# Shaping a nanobody against YtxJ

Our target is YtxJ, a bacillithiol system redox-active protein from an Acidobacteriota bacterium. The site we are looking at is an acidic helix with its neighbouring strands and loops.

The target: MSILTPLADVTDLDAAIAESRERPVLLFKHSRYCGVSCEALDELHAHIDAAGGNTAYKIITVQTHRPVSDAAAQRLGVRHETPQALLLRHGKVIWNASHFRITVTELNRATDGN

The starting nanobody: QVQLVESGGGLVQPGGSLRLSCVASGFEDDDFDINPMGWFRQAPGKEREGLSRILSSYRGYTSYSDSVKGRFTISRDNAKNTVYLQMNSLKPEDTAVYYCARAVYWRGKYWEADYWGQGTQVTVSS

Predicted structure:
Amino acid sequence: MSILTPLADVTDLDAAIAESRERPVLLFKHSRYCGVSCEALDELHAHIDAAGGNTAYKIITVQTHRPVSDAAAQRLGVRHETPQALLLRHGKVIWNASHFRITVTELNRATDGN
Amino acid sequence: QVQLVESGGGLVQPGGSLRLSCVASGFEDDDFDINPMGWFRQAPGKEREGLSRILSSYRGYTSYSDSVKGRFTISRDNAKNTVYLQMNSLKPEDTAVYYCARAVYWRGKYWEADYWGQGTQVTVSS
């Protein structure tokens, strides 16, 4: 059973990046005050309900955890966006989507192929 | 520690309505908002039944069991860390202790939940 785990600090982020050496890790950057981000988060939960693989799911809420969000963009070499989904393997982003592209269909495709 | 406290139960006549509230505390800064929440019930001598789940927003992603669909409505107010269950057209069969919980999994008639509250009694009787 997969659950969506918050990253509370940069140590948690580094652990999530390290975990990507053992299994896929999906990072979701959430903006609490953005309707598009709330809808994308619901898509993510629906995807997790149906997921059968071993992907780990992590969330960063930007308004309350700005240093974690900044560190993710910096360490992973990706432009910050919200909502944003980043799929990691071996410490690298192997797939990403932002805004309206974060759907159950796209999340299923990304996690099935890895 | 996360705590969920239900309220709003009571005695009501058949055909009546009640609104239950579930107030959460002990979530970290933004954890309540991102967690799926659900309502459940247990009548004496019966297994606990999943009634409804709401994802992080109430739009587009609510689930209902067949026994309550069309009569009950789940909603949430993230600013108040609260989940609601509006119960209309109540029947004697709805008599039970009602619980809220974090509903970490929901697919069809199968669910997984944790952080159970202590419950609130609803009695539907003439």

Numbering runs sequentially along each chain, without an antibody scheme. Every structure and binding verdict here is a prediction, with no experiment behind it. We compare each mutant with the current lead, initially the starting nanobody.

## L55R

The binder's Leu55, in CDR2, rests against Asp42 and His45 of the target helix. In silico, L55R should lower affinity, so we keep leucine. Arginine forms salt bridges with target Glu39, Asp42 and Glu43, but the nanobody docks differently, which may cost more than those charge pairs repay.

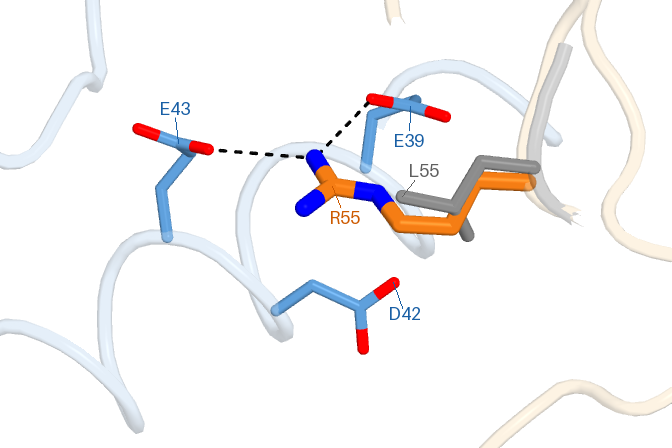
L55R near target Glu39, Asp42 and Glu43, with the old binder laid onto the new pose, the old side chain gray, the new orange and target residues blue. Dashes in these pictures mark polar contacts in a single prediction; the description keeps to bonds found in a majority of the models.

## D29G

In CDR1, Asp29 leans on target Thr64. The predicted consequence of D29G is preserved binding, and the current lead stays. Glycine makes no lasting contact, suggesting that the aspartate contributes little.

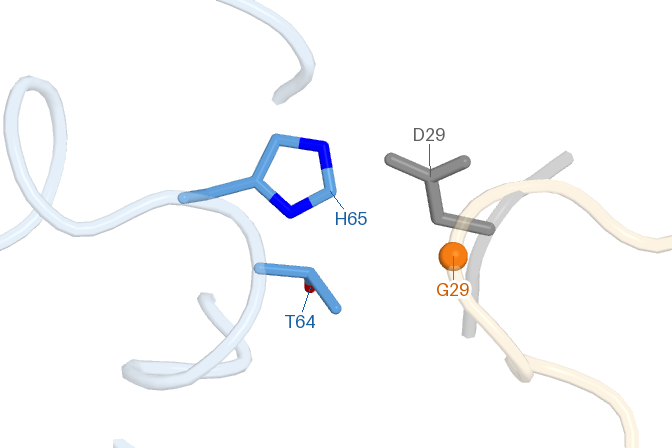
D29G beside target Thr64 and His65.

## D29S

Now serine replaces that same aspartate beside target Thr64. After D29S, the binder is expected to hold on about as tightly as the current lead. Serine still touches Thr64 and adds a backbone hydrogen bond with target Arg32, which also pairs with binder Asp31. These additions apparently count for little, and we leave the mutation behind.

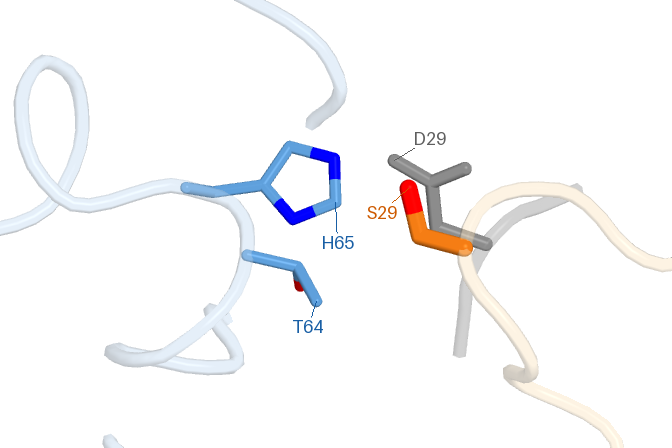
D29S beside target Thr64 and His65.

## D29E/D30E

Both aspartates grow by one carbon. Asp29 touches target Thr64, while Asp30 hydrogen-bonds to it and lies against target Arg32. On this prediction, D29E/D30E would make binding no different. Both glutamates reach Thr64, and Glu30 forms a salt bridge with Arg32, perhaps offsetting the lost hydrogen bond. Neither is kept.

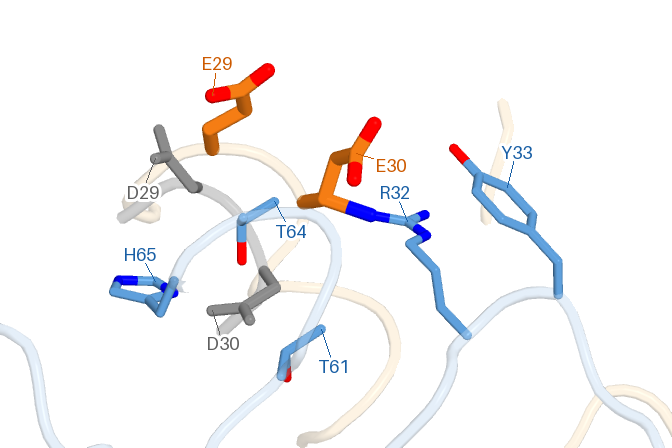
D29E/D30E near target Arg32, Thr61 and Thr64.

## Y61R

Back in CDR2, Tyr61 lies against target Asp42 and Ala46 and hydrogen-bonds to Glu43. The calculation flags Y61R for a large rise in affinity, and this mutant becomes the current lead. Arg61 forms a salt bridge with Glu43, while binder Asp29 picks up target His65. A positive charge probably suits this acidic patch better than a neutral ring.

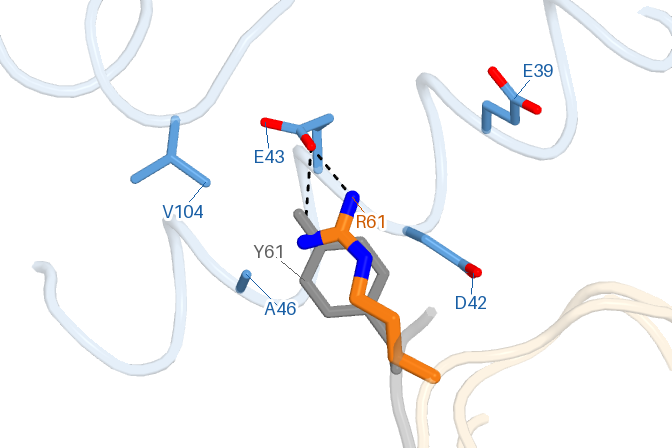
Y61R near target Glu39, Asp42, Glu43 and Ala46.

## D33Q/L55H

CDR1's Asp33 makes a salt bridge with target Arg32, and Leu55 covers target Asp42 and His45. Relative to the current lead, predicted binding deteriorates sharply with D33Q/L55H, so we drop both. Gln33 has no stable partner, and His55 meets target Glu39 and hydrogen-bonds to Asp42. The binder shifts, losing hydrogen bonds in all three CDRs. The missing salt bridge may contribute, but we cannot separate the mutations.

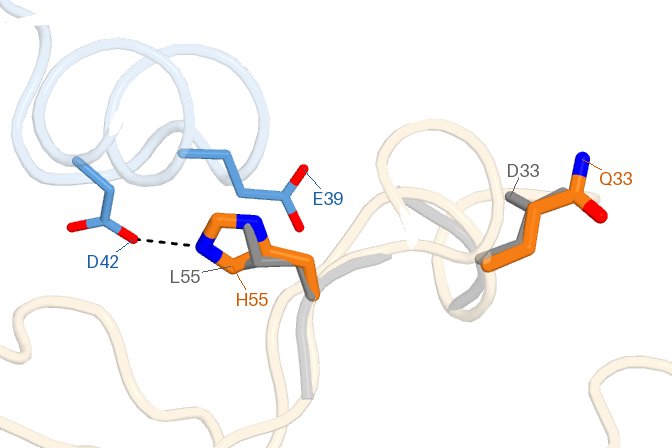
D33Q/L55H with target Glu39 and Asp42, the old binder laid onto the new pose.

## P36H/S56N

Pro36 in CDR1 sits against target His45, while Ser56 in CDR2 holds target Asp42 through backbone and side-chain hydrogen bonds. In silico, P36H/S56N should lower affinity greatly, and it is set aside. The binder cannot be placed reliably, so we have no new contacts to read. Larger side chains may crowd the helix.

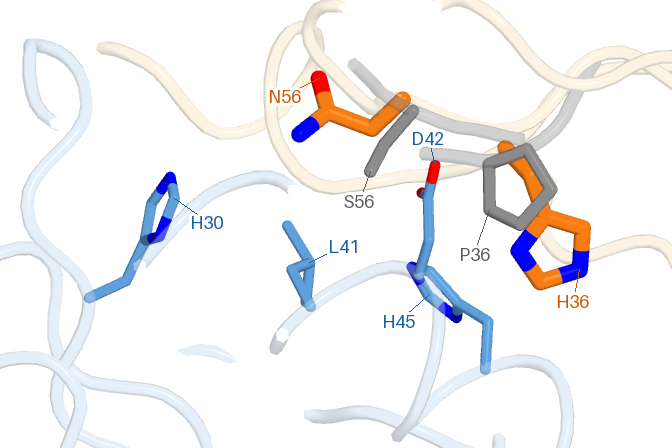
P36H/S56N near target His30, Leu41, Asp42 and His45.

## V104L/W106Q

Turning to CDR3, Val104 only grazes target Ser2 and Asp49, and Trp106 has a backbone hydrogen bond with Asp49. The computed consequence of V104L/W106Q is preserved binding. Leu104 reaches target Ile3, Gln106 keeps the backbone bond, and binder Asp30 and Arg107 gain hydrogen bonds. These contacts bring no evident benefit, and the current lead stands.

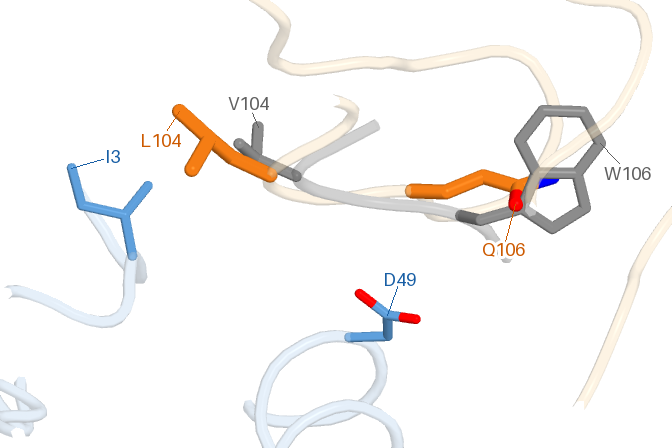
V104L/W106Q beside target Ile3 and Asp49.

## W106N

Here Trp106, with its backbone bond to target Asp49, changes alone. After W106N, the modelled binder holds on more tightly than the current lead, and takes its place. Asn106 retains that bond. Elsewhere, binder Asp30 gains target Thr61, binder Tyr105 trades target Asp49 for Ile3, and binder Asp29 releases target His65. The benefit may therefore come indirectly, from how the loops settle.

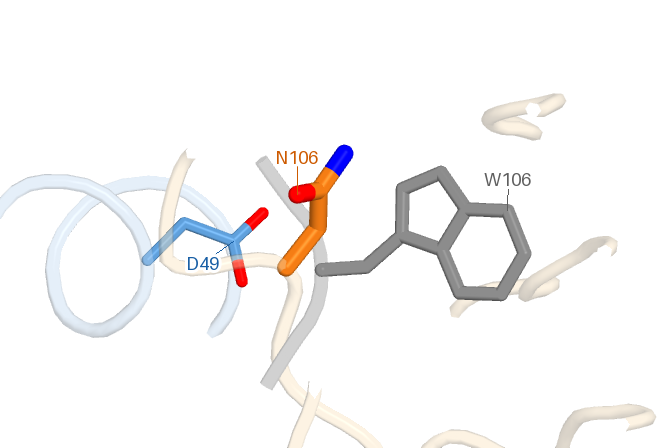
W106N beside target Asp49.

## D30L/Y105N

Asp30 now hydrogen-bonds to target Thr61 and Thr64. Tyr105 nestles against target Ile3, His45 and Ile48, and hydrogen-bonds to the histidine. On this prediction, D30L/Y105N would make binding much weaker, so neither is retained. Leu30 touches target Pro6 instead, and Asn105 merely brushes target Ser2 and Asp49. Losing the polar bonds, the aromatic packing or both could explain the drop.

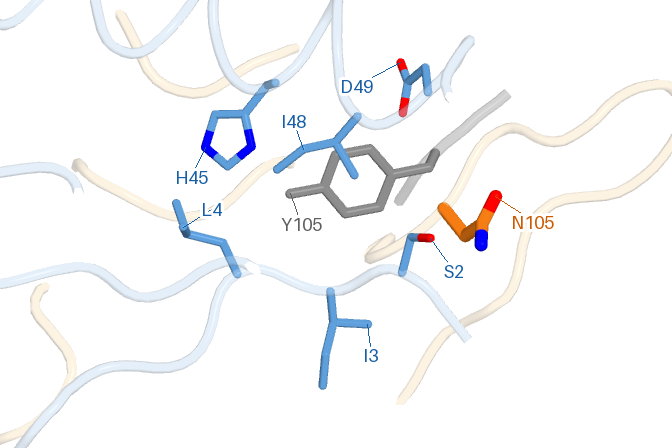
Y105N near target Ile3, His45, Ile48 and Asp49.

## R102W

Arg102, in CDR3, hardly reaches target Ser2. R102W is flagged for lower predicted affinity, so arginine stays. Tryptophan is just as marginal a contact. Binder Tyr58 gains target Cys38, but binder Asp30 loses its bond to target Thr61 and binder Ile34 leaves target Leu41, suggesting an indirect disturbance of CDR1.

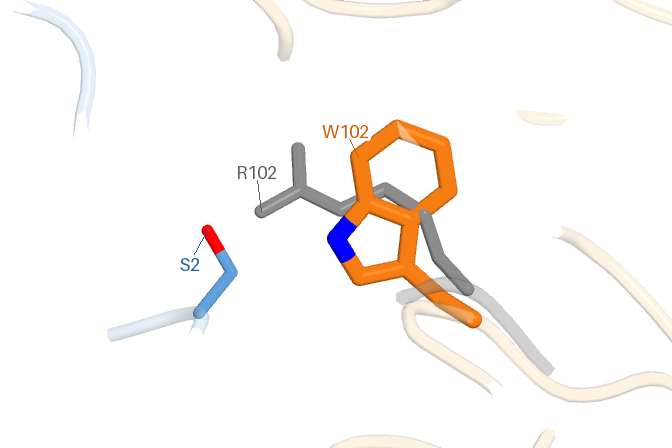
R102W beside target Ser2.

## S56R/Y105I

This pair replaces Ser56, bonded to target Asp42, and Tyr105, set against target Ile3, His45 and Ile48. Relative to the current lead, computed binding deteriorates, and we keep neither. Arg56 touches target Cys38 without bonding to Asp42, and Ile105 keeps both isoleucines but loses His45. Either loss along the helix could be responsible.

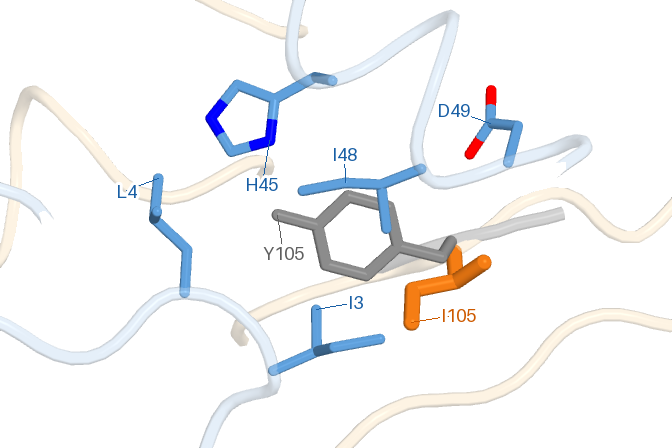
Y105I near target Ile3, His45 and Ile48.

## S57R

CDR2's Ser57 also hydrogen-bonds to target Asp42. In silico, S57R should not alter affinity, and serine remains. Arginine exchanges those bonds for contact with target Cys38, while binder Asp30 gains target Arg32. The trade appears to be even.

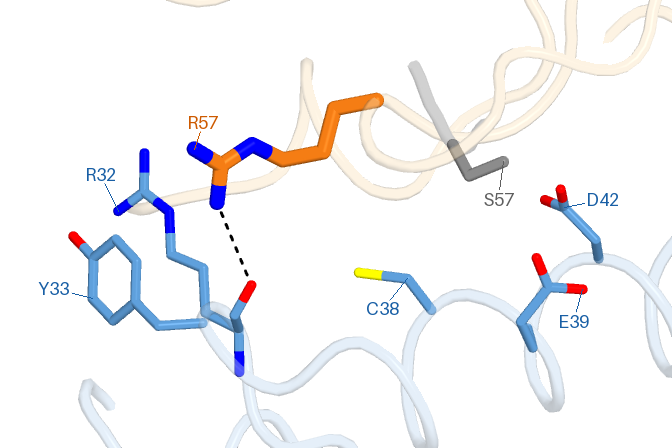
S57R near target Arg32, Cys38 and Asp42.

## N106Q

Asn106 meets target Asp49 through a backbone hydrogen bond. For N106Q, predicted affinity comes out flat, so the current lead is unchanged. Glutamine makes the same bond, which presumably has no use for the extra carbon.

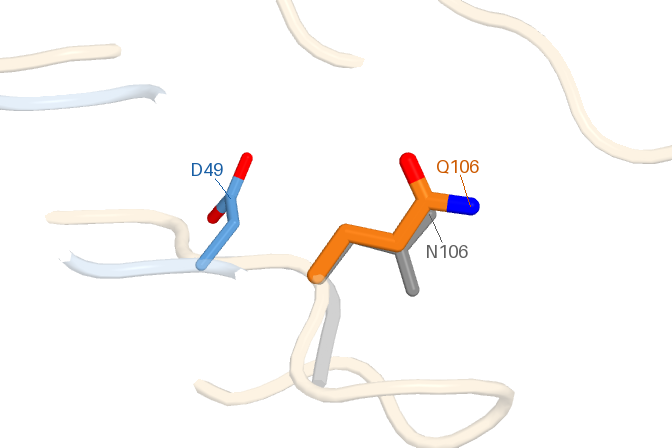
N106Q beside target Asp49.

## E28T/L55Y

Glu28 in CDR1 skims target His65, and Leu55 rests on target Asp42 and His45. The expected consequence of E28T/L55Y is preserved binding, and the pair is not carried forward. Thr28 has no persistent contact. Tyr55 keeps leucine's partners, adds target Ala46 and hydrogen-bonds to Asp49. A larger residue seems acceptable here if it still covers His45.

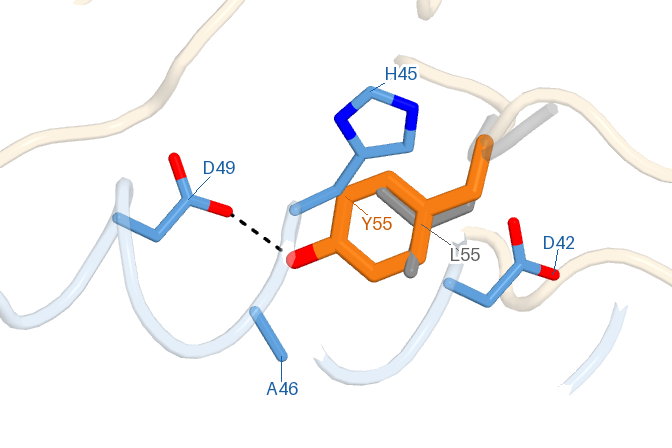
L55Y near target Asp42, His45, Ala46 and Asp49.

## P36S

Now Pro36, against target His45, becomes serine. After P36S, the binder is predicted to hold on more loosely than the current lead, so proline stays. Serine scarcely reaches the histidine, suggesting that proline's compact ring supplies useful packing.

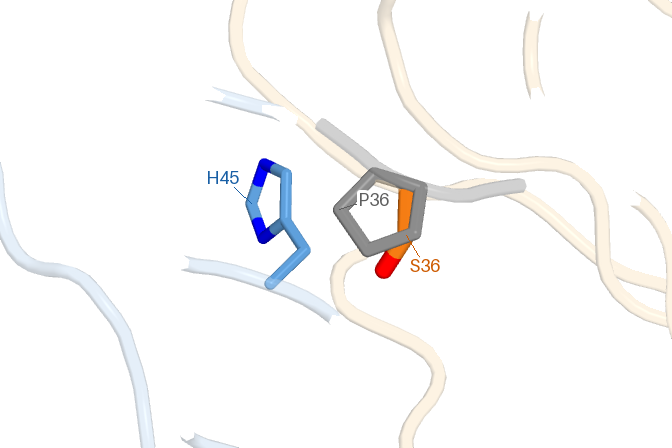
P36S beside target His45.

## S56T/N106L

Ser56 hydrogen-bonds to target Asp42, and Asn106 has its backbone bond to target Asp49. On this prediction, S56T/N106L would make binding stronger, and it becomes the current lead. Those bonds all survive, Leu106 adds packing against Asp49, and binder Ser57 gains a hydrogen bond to target Glu39. Added nonpolar surface may improve the fit, though neither mutation can be credited alone.

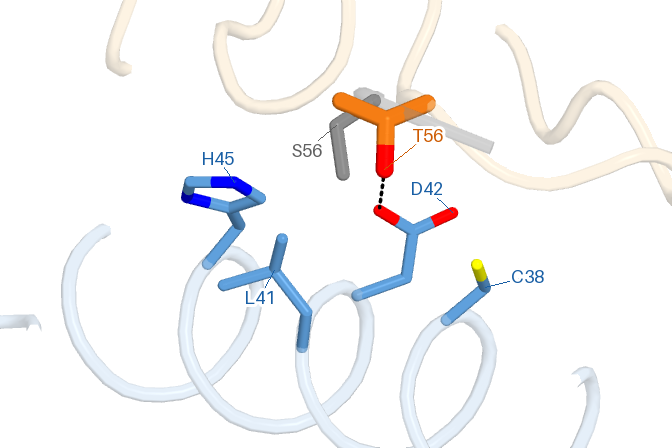
S56T near target Cys38, Leu41, Asp42 and His45.

## What YtxJ asks of a binder

The best design overall carries S56T/Y61R/W106L relative to the start, and is predicted to bind far better, with a confidently modelled interface.

Its sequence: QVQLVESGGGLVQPGGSLRLSCVASGFEDDDFDINPMGWFRQAPGKEREGLSRILTSYRGRTSYSDSVKGRFTISRDNAKNTVYLQMNSLKPEDTAVYYCARAVYLRGKYWEADYWGQGTQVTVSS

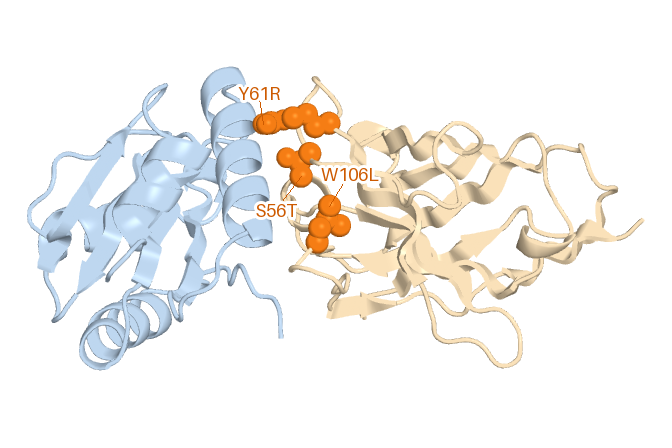
The whole complex, with the target pale blue, the binder pale orange and side chains that differ from the start as orange spheres.

So what do the predictions favor? In CDR2, they favor arginines facing the target's acids: Arg61 at Glu43, our clearest single gain, alongside Arg59 at Glu39 and Arg53 at Asp49. They also favor a small hydroxyl residue at binder position 56 to hold target Asp42.

Around target His45, they favor close packing from Pro36, leucine or tyrosine at 55, and aromatic Tyr105, which also covers target Ile3 and Ile48. CDR1 completes the interface, with Asp30 at target Thr61, Asp33 at target Arg32, and hydrophobic Ile34 on target Leu41 and Ile59. Binder position 29 is tolerant, and 106 keeps its backbone bond with every residue tried, though asparagine fares better than tryptophan.

The predictions discourage arginine at 55, serine at 36 and tryptophan at 102. Less directly, the paired mutants warn against long side chains at 56, removing the acids at 30 or 33, and giving up the ring at 105. Even on this acidic helix, added positive charge seems to help only where it fits the existing pose.